The target is an endonuclease from Sphingomonadaceae.

Target sequence: MYKHVLGFAALAAGLTALAIPAEAQVRRGHAVVGRTASGQGIARWRSATREPGAATVRRGLQLSDGRGYRHERSRDYGPGHASVDRSTQFNNGRGATIARDASWGDGSFSGSRTTTLNNGDSYRRTTTATANGDGTANYSSSFTGPQGATRTVSGTVPTRR

Starting binder sequence: SDARDELRRLRRELLRDRRDGEPFSYRDMVLDILDMVAPDFFDDDDDDLARDFLEALREIFGL

Structure prediction before any mutation:
């Protein structure tokens, strides 16, 4: 009988079957538990859920010395729009979220990105652009820093034509 | 996806064609929008959505 593998490479002996919930949902996942070449205990996992107009991926890694992280990415989308939310969180309390939203159509674009650090600092960028139908476009982009100060660049410029 | 590759190529071409000292132009605007919807905005399976976005950029800026 083969002894339990306390292997030097991360995880091949610990591979488990995809964890599919009993519900009729589209989900995929796996987890692997083992040891690194240096003998560190390691666990790593990934799961994904998909449905019409939405998708979520979660993944993480945990080491026996206490280091680790968790990451989540969620998307929602449909004709002429999409959003993506990401979160990355480390065991030491460091982390960030990023939210991106965009819509487009009929000669226009509007989008925003907000990054929020675990210390509370937040950074926001918004951008709009609209074709005028005369070979020019109106454009506006704003950036707001963690203290609330906002700078904006805007104007009307010739397009490439 | 093919549309994601086209978006990446467009970004590279605009960066290569920028001129030092040029004031705000449509190139800077497209680059800002492409940075807003950076590579992880579209998945591999989103070719229709990415193409729709690419066509919107082309409509707005005459690309």
């Amino acid at each position: 009988m083969y002894k339990h593998v306390l292997g030097f490479a991360a995880l091949a002996a610990g591979l488990t079957a995809l964890a599919i919930p009993a519900e009729a949902q589209v989900r995929r996942g796996h987890a692997v538990v083992g040891r690194t070449a240096s003998g560190q205990g390691i666990a790593r996992w990934r799961s994904a859920t998909r449905e019409p107009g939405a998708a979520t991926v979660r993944r993480g890694l945990q080491l026996s010395d206490g280091r680790g992280y968790r990451h989540e990415r969620s998307r929602d989308y449909g004709p002429g729009h999409a959003s993506v939310d990401r979160s990355t969180q480390f065991n030491n309390g460091r982390g960030a979220t990023i939210a991106r939203d965009a819509s487009w159509g009929d000669g226009s674009f509007s989008g925003s990105r907000t990054t929020t650090l675990n210390n509370g600092d937040s950074y926001r960028r918004t951008t709009t652009a609209t074709a005028n139908g005369d070979g020019t476009a109106n454009y506006s982009s704003s950036f707001t820093g963690p203290q609330g100060a906002t700078r904006t660049v805007s104007g009307t410029v010739p397009t490439r034509r | 996806s093919d549309a994601r590759d086209e978006l990446r190529r467009l970004r590279r071409e605009l960066l290569r064609d920028r001129r030092d000292g040029e004031p705000f132009s449509y190139r800077d605007m497209v680059l800002d929008i492409l940075d807003m919807v950076a590579p992880d905005f579209f998945d591999d399976d989103d070719d229709d959505l990415a193409r729709d976005f690419l066509e919107a950029l082309r409509e707005i800026f005459g690309l």

Every structure and binding effect described here is a computational prediction, not a measurement.

## Candidate 1

Problem: True or false: p.Asp32Tyr in the binder's second helix is predicted to boost affinity.

Solution: False; predicted affinity stays about level. Asp32 forms a salt bridge with the target's Arg125 and hydrogen bonds with its Thr127, Tyr139 and Ser141. Tyrosine only rests against Ser141, so the polar network seems to matter less than it appears to. The starting binder remains the best design so far.

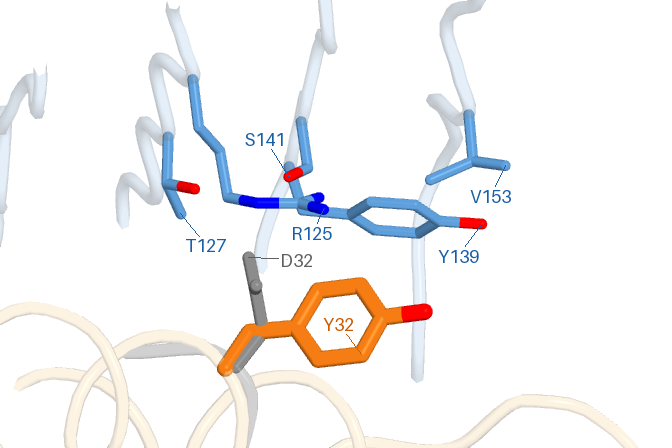
p.Asp32Tyr near target Arg125, Thr127, Tyr139 and Ser141, with the old side chain gray, the new one orange and target residues blue. Throughout, dashed lines are the polar contacts of just the one model drawn; a bond that most other predictions lack is treated as absent in the text.

## Candidate 2

Problem: Claim: p.Phe53Trp, in the third helix, gives a better predicted binder than the best design so far. Agree or disagree?

Solution: Disagree; it is predicted to bind far worse. Both side chains touch the target's Trp104 and Phe109, but with tryptophan the binder's Val37 leaves Phe109 and its Asp40 loses salt bridges to target Arg86 and Arg100. The larger ring may disturb its neighbors.

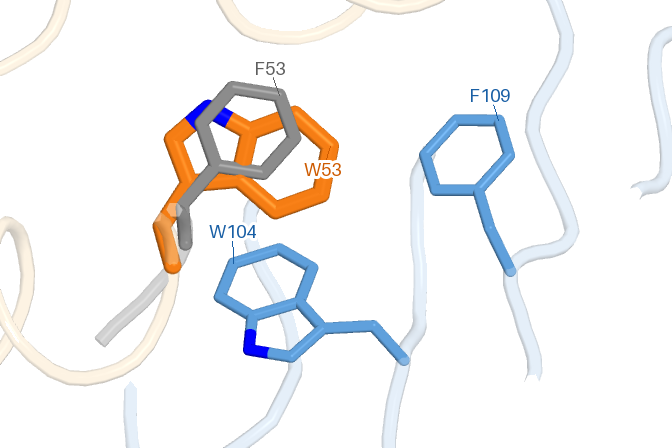
p.Phe53Trp beside target Trp104 and Phe109.

## Candidate 3

Problem: Is p.Phe42Met, in the loop between those helices, predicted to harm or help the complex?

Solution: Harm it. Phe42 lies against the target's Trp104, whereas methionine finds no lasting contact. A flexible chain is probably a poor substitute for a flat ring here.

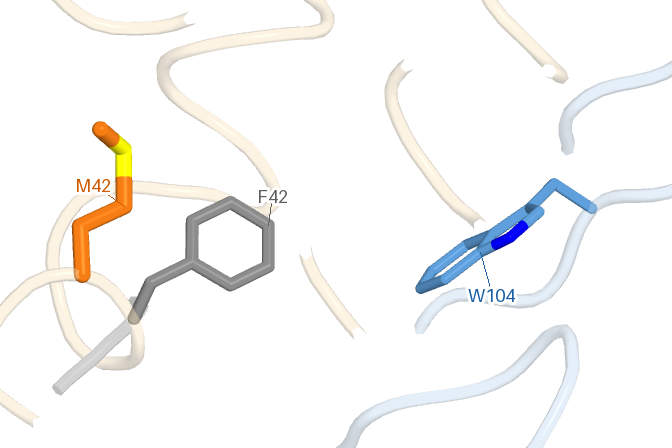
p.Phe42Met beside target Trp104.

## Candidate 4

Problem: True or false: p.Ile33Tyr with p.Ala56Leu would raise the computed affinity.

Solution: False; computed affinity falls sharply. Ile33 in the second helix touches the target's Phe109, and Ala56 in the third touches its Trp104. The candidate cannot be placed reliably on the target. Larger side chains may crowd this aromatic patch, but neither mutation can be blamed individually.

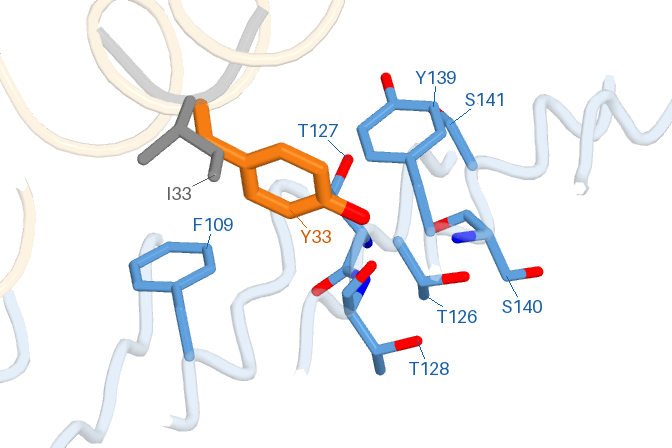
p.Ile33Tyr near target Phe109, Thr127 and Tyr139, with the variant laid onto the earlier design's pose.

## Candidate 5

Problem: Claim: p.Asp45Ser with p.Ile60Arg improves modelled binding. Agree or disagree?

Solution: Disagree; modelled binding is much weaker. In the loop, Asp45's salt bridge with target Arg50 shrinks to a glancing touch from serine. In the third helix, Ile60 covers target Gly107, Ser108 and Phe109, while arginine reaches only Gly107. The binder's Asp43 also loses salt bridges to target Arg50 and Arg75. Lost charge pairing and lost nonpolar contact could both contribute.

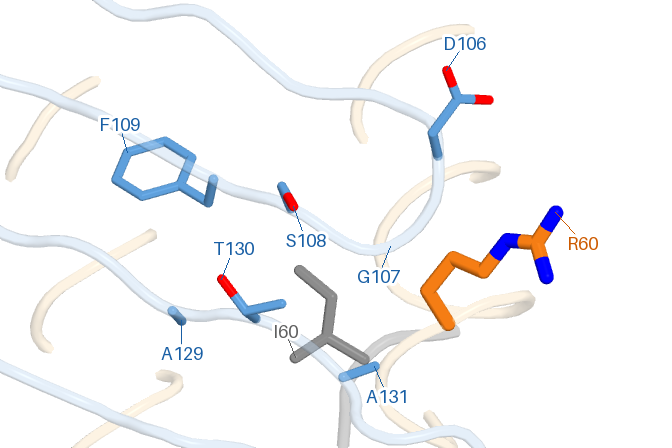
p.Ile60Arg near target Gly107, Ser108 and Phe109.

## Candidate 6

Problem: Is p.Leu49Val with p.Phe61Tyr expected to be harmful or helpful?

Solution: Very harmful, by prediction. Both sit in the third helix, where Leu49 meets the target's Tyr77 and Trp104 and Phe61 meets its Ala129. Valine is shorter and less suited to helices, and tyrosine adds a polar hydroxyl. With no dependable pose for the candidate, the cause stays open.

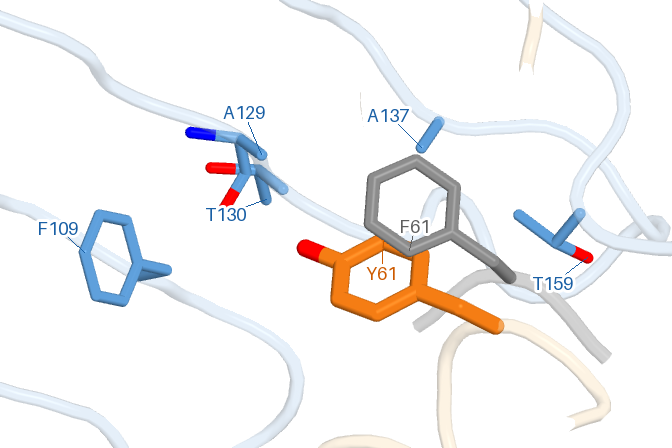
p.Phe61Tyr near target Phe109, Ala129 and Ala137.

## Candidate 7

Problem: True or false: p.Asp32His with p.Ile33Asn should strengthen predicted binding.

Solution: False; predicted binding weakens greatly, and the pose is uncertain. The mutations remove the acid paired with target Arg125 and put a polar amide where isoleucine met target Phe109. Since position 32 tolerates tyrosine, losing Ile33 is a plausible cause, though histidine is not tested alone.

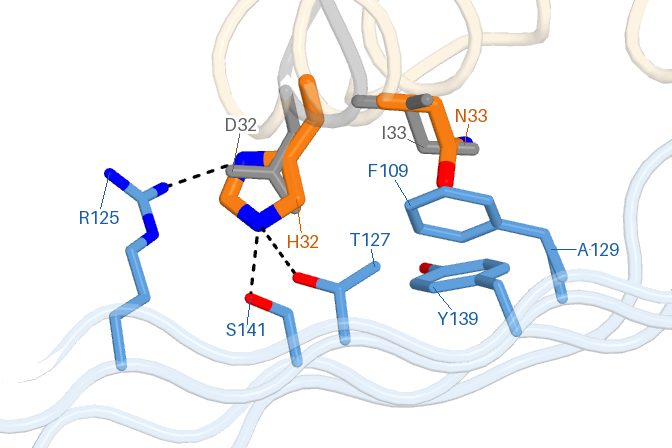
p.Asp32His and p.Ile33Asn near target Phe109, Arg125, Thr127 and Tyr139.

## Candidate 8

Problem: Claim: p.Met36Lys, in the second helix, makes a stronger binder in the model. Agree or disagree?

Solution: Disagree; it is modelled to bind worse. Met36 stretches across the target's Phe109, Gly111, Ser112 and Arg125 to Thr127. Lysine keeps much of this and hydrogen bonds to Thr127, but brings a positive charge near Arg125. Repulsion is a likely cost, and the binder's Asp40 also loses its salt bridges.

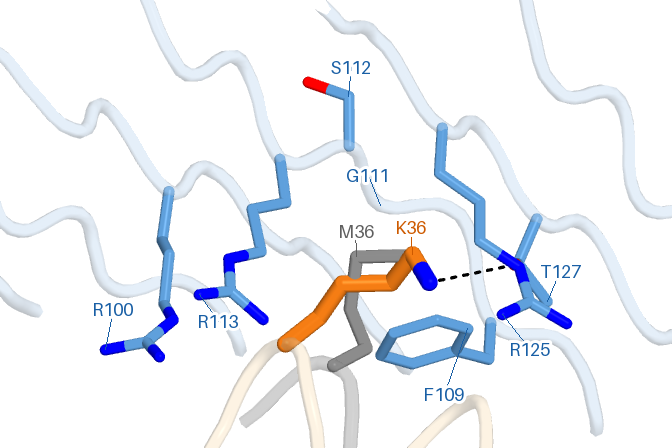
p.Met36Lys near target Phe109, Arg125 and Thr127.

## Candidate 9

Problem: Does p.Met29Tyr, in the second helix, hurt or help the predicted complex?

Solution: It hurts. Methionine and tyrosine both lean on the target's Tyr139 and Val157, so the contacts do not explain the drop.

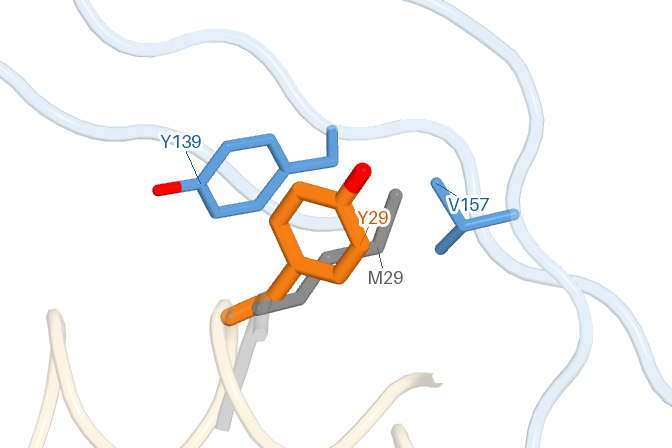
p.Met29Tyr beside target Tyr139 and Val157.

## Candidate 10

Problem: True or false: p.Tyr26Arg with p.Asp52Ser is expected to increase affinity.

Solution: True; expected affinity goes up. In the second helix, Tyr26 rests against target Thr159 and Arg160, whereas arginine hydrogen bonds to Thr159's backbone. In the third, serine preserves Asp52's hydrogen bond to target Trp104. The binder's Ile33 and Ile60 also gain contact with target Thr127 and Ala129, respectively. Either mutation may be responsible, and both carry forward in the new best design so far.

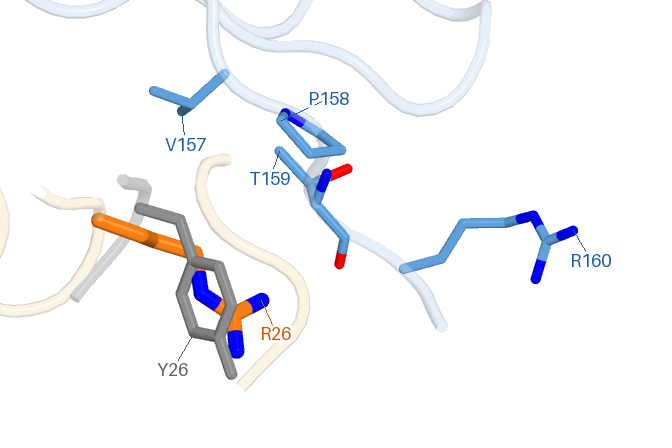
p.Tyr26Arg near target Pro158, Thr159 and Arg160.

## Candidate 11

Problem: Claim: p.Phe24Leu, in the loop before the second helix, is predicted to beat the best design so far. Agree or disagree?

Solution: Disagree; predicted binding is weaker. Leucine offers a smaller nonpolar surface but touches target Tyr139 and Val153 just as phenylalanine does. The contacts leave the result unexplained.

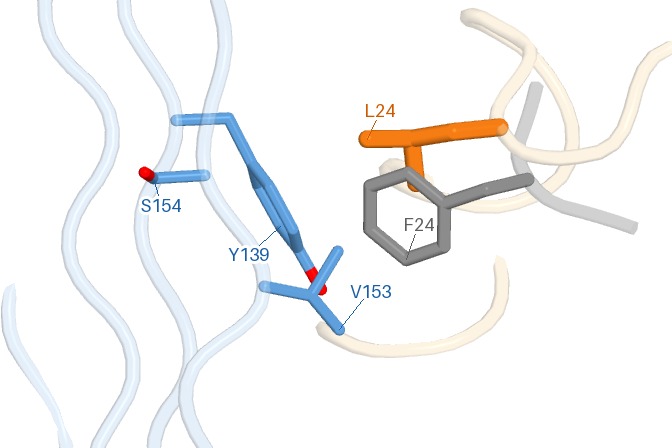
p.Phe24Leu beside target Tyr139 and Val153.

## Candidate 12

Problem: Is p.Arg26Tyr with p.Met36Tyr harmful or helpful to the computed complex?

Solution: Harmful. Restoring Tyr26 trades the hydrogen bond to target Thr159 for contact with target Arg160. Tyr36 hydrogen bonds to target Thr127 but lacks methionine's contact with target Arg125, and the binder's Val37 leaves target Phe109. A rigid ring may fit poorly there, though the mutations cannot be separated.

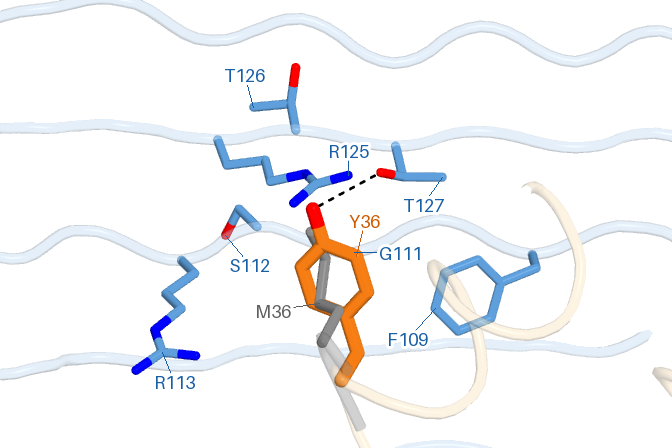
p.Met36Tyr near target Phe109, Arg125 and Thr127.

## Candidate 13

Problem: True or false: p.Arg26Leu with p.Met36Glu would lift modelled affinity.

Solution: False; modelled affinity drops steeply. Leu26 touches target Thr159 without arginine's hydrogen bond. Glu36 gives up methionine's contacts from target Phe109 to Thr127, making only a backbone hydrogen bond with target Arg100. Despite the nearby arginines, this spot seems to prefer an uncharged chain, although Leu26 may share the blame.

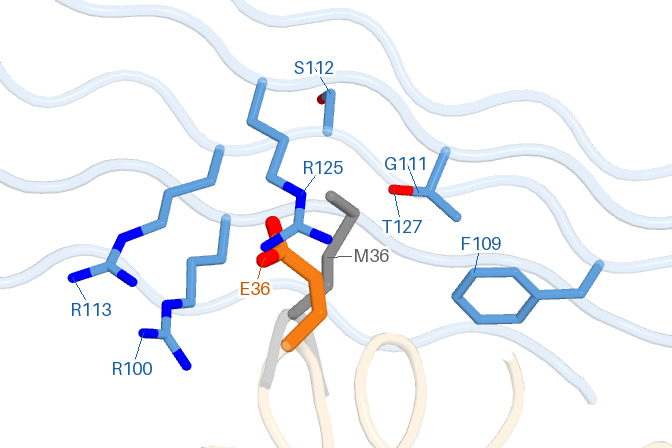
p.Met36Glu near target Arg100, Phe109 and Arg125.

## Candidate 14

Problem: Claim: the p.Phe24Asp variant has better predicted binding than the best design so far. Agree or disagree?

Solution: Agree; it is predicted to bind better. Aspartate abandons phenylalanine's contacts with target Tyr139 and Val153 and makes no stable new ones, while the binder's Met36 gains a backbone hydrogen bond with target Arg100. Since leucine keeps those contacts and fares worse, the benefit may be indirect, perhaps from added negative charge near an arginine-rich target. Asp24 joins Arg26 and Ser52 in the best design so far.

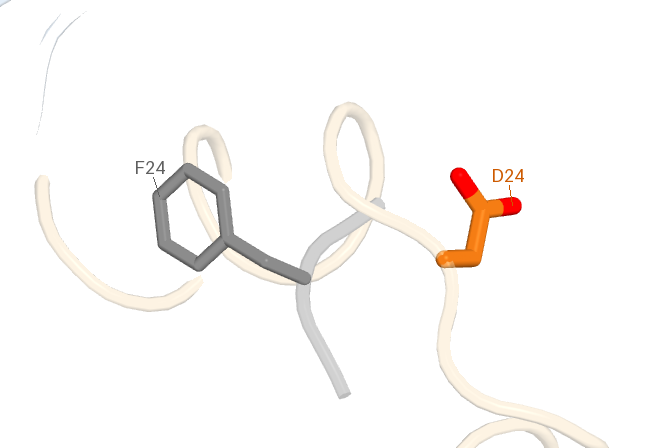
p.Phe24Asp, with the old binder laid onto the new pose and no target residue close enough to draw.

## Candidate 15

Problem: Is p.Asp40Val, in the loop after the second helix, predicted to be harmful or helpful?

Solution: Strongly harmful. Asp40 forms salt bridges with target Arg86 and Arg100 and a backbone hydrogen bond with target Arg73. Valine merely touches target Ala82 and Val84, and the binder's Phe41 loses contact with both. The acid probably anchors this loop among the arginines.

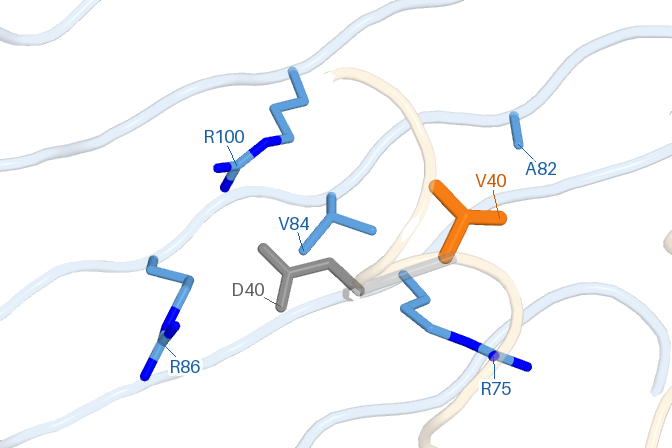
p.Asp40Val near target Val84, Arg86 and Arg100.

## Candidate 16

Problem: True or false: p.Met29Ala would increase the computed affinity.

Solution: False; computed affinity hardly moves. Alanine keeps methionine's contact with target Tyr139 and loses target Val157, which the binder's Phe61 now touches. Given the result with tyrosine, this position seems to tolerate shrinking better than added bulk. The best design so far keeps Met29.

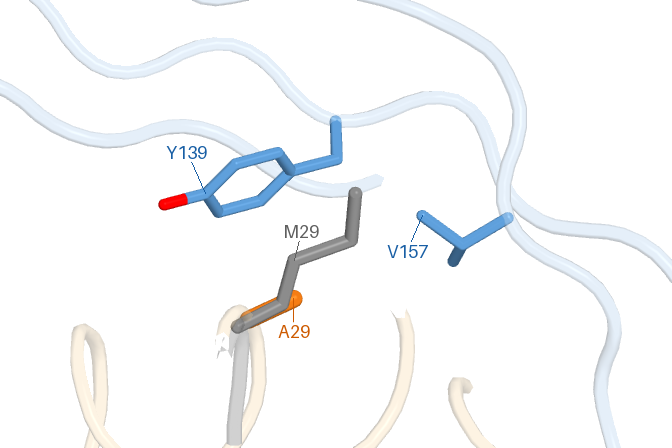
p.Met29Ala beside target Tyr139 and Val157.

## Candidate 17

Problem: Claim: p.Met36Trp with p.Leu49Phe yields a tighter predicted binder. Agree or disagree?

Solution: Disagree; it is predicted to bind far worse. Trp36 still meets target Phe109 and Arg100 but loses methionine's reach to Gly111, Ser112 and Arg125. Phe49 keeps leucine's contacts with target Tyr77 and Trp104 and adds Gly78. The binder's Val37 leaves Phe109 and its loop contacts shift, suggesting that one or both rings are too bulky.

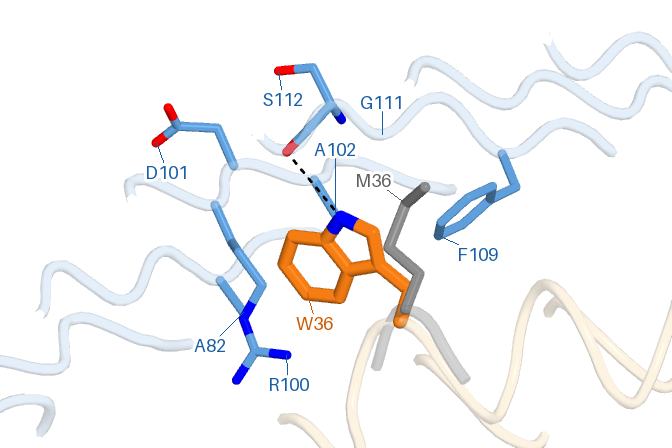
p.Met36Trp near target Arg100, Phe109, Gly111 and Ser112.

## Candidate 18

Problem: Is p.Phe53Ile expected to harm or help the complex?

Solution: Harm it badly. Phe53 spans target Trp104 and Phe109, while isoleucine reaches only Trp104, and the binder's Phe41 and Phe42 both lose contact with that tryptophan. As the larger tryptophan side chain also fares poorly at position 53, phenylalanine's size and shape seem to hold this cluster together.

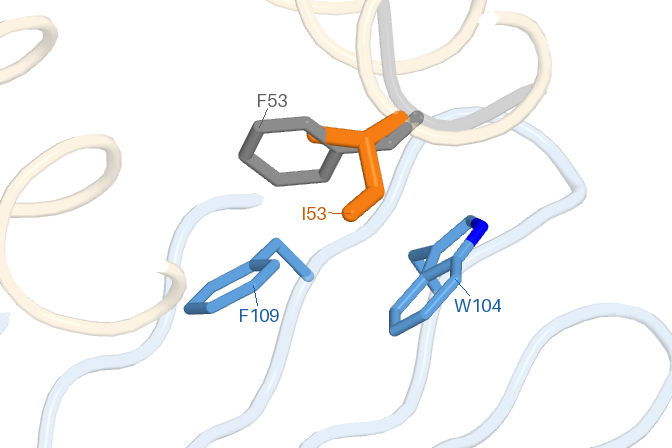
p.Phe53Ile beside target Trp104 and Phe109.

## The best design and what the predictions favor

Candidate 14 is the best overall. It carries p.Phe24Asp, p.Tyr26Arg and p.Asp52Ser, has a confidently modelled interface, and is predicted to bind far better than the starting binder.

Final binder sequence: SDARDELRRLRRELLRDRRDGEPDSRRDMVLDILDMVAPDFFDDDDDDLARSFLEALREIFGL

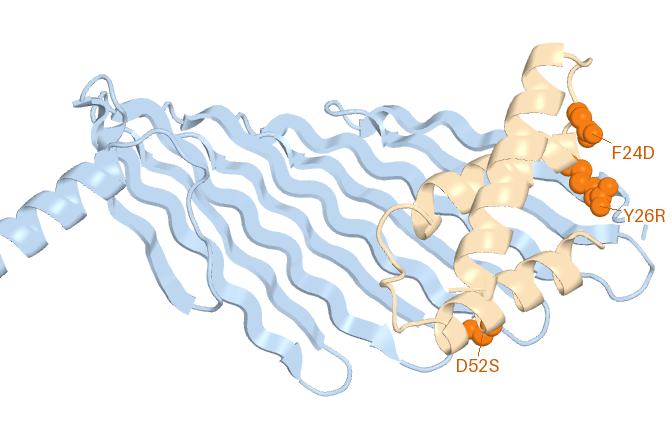
The whole final complex, with the target pale blue, the binder pale orange and side chains that differ from the start as orange spheres.

The predictions favor a closely fitted nonpolar surface over the target's Trp104 and Phe109. Single mutations support phenylalanine at binder positions 42 and 53, and methionine over lysine at 36. Paired mutations suggest, less directly, keeping Ile33, Leu49, Ala56, Ile60 and Phe61.

They also favor an acidic binder loop facing the target's arginines. Asp40, paired with target Arg86 and Arg100, has the clearest support. Binder Asp43 and Asp46 pair with target Arg75, and Phe41 lies on the neighboring strands, though these are untested.

Elsewhere there is more freedom. Binder position 24 does best with aspartate, 29 accepts alanine and 32 accepts tyrosine. Arg26 and Ser52 are favored only as a pair, and Arg26 makes no steady target contact in the final model.

The predictions argue against enlarging or shrinking Phe53, adding bulk at 29, putting charges or large rings at 36, and removing the acid at 40.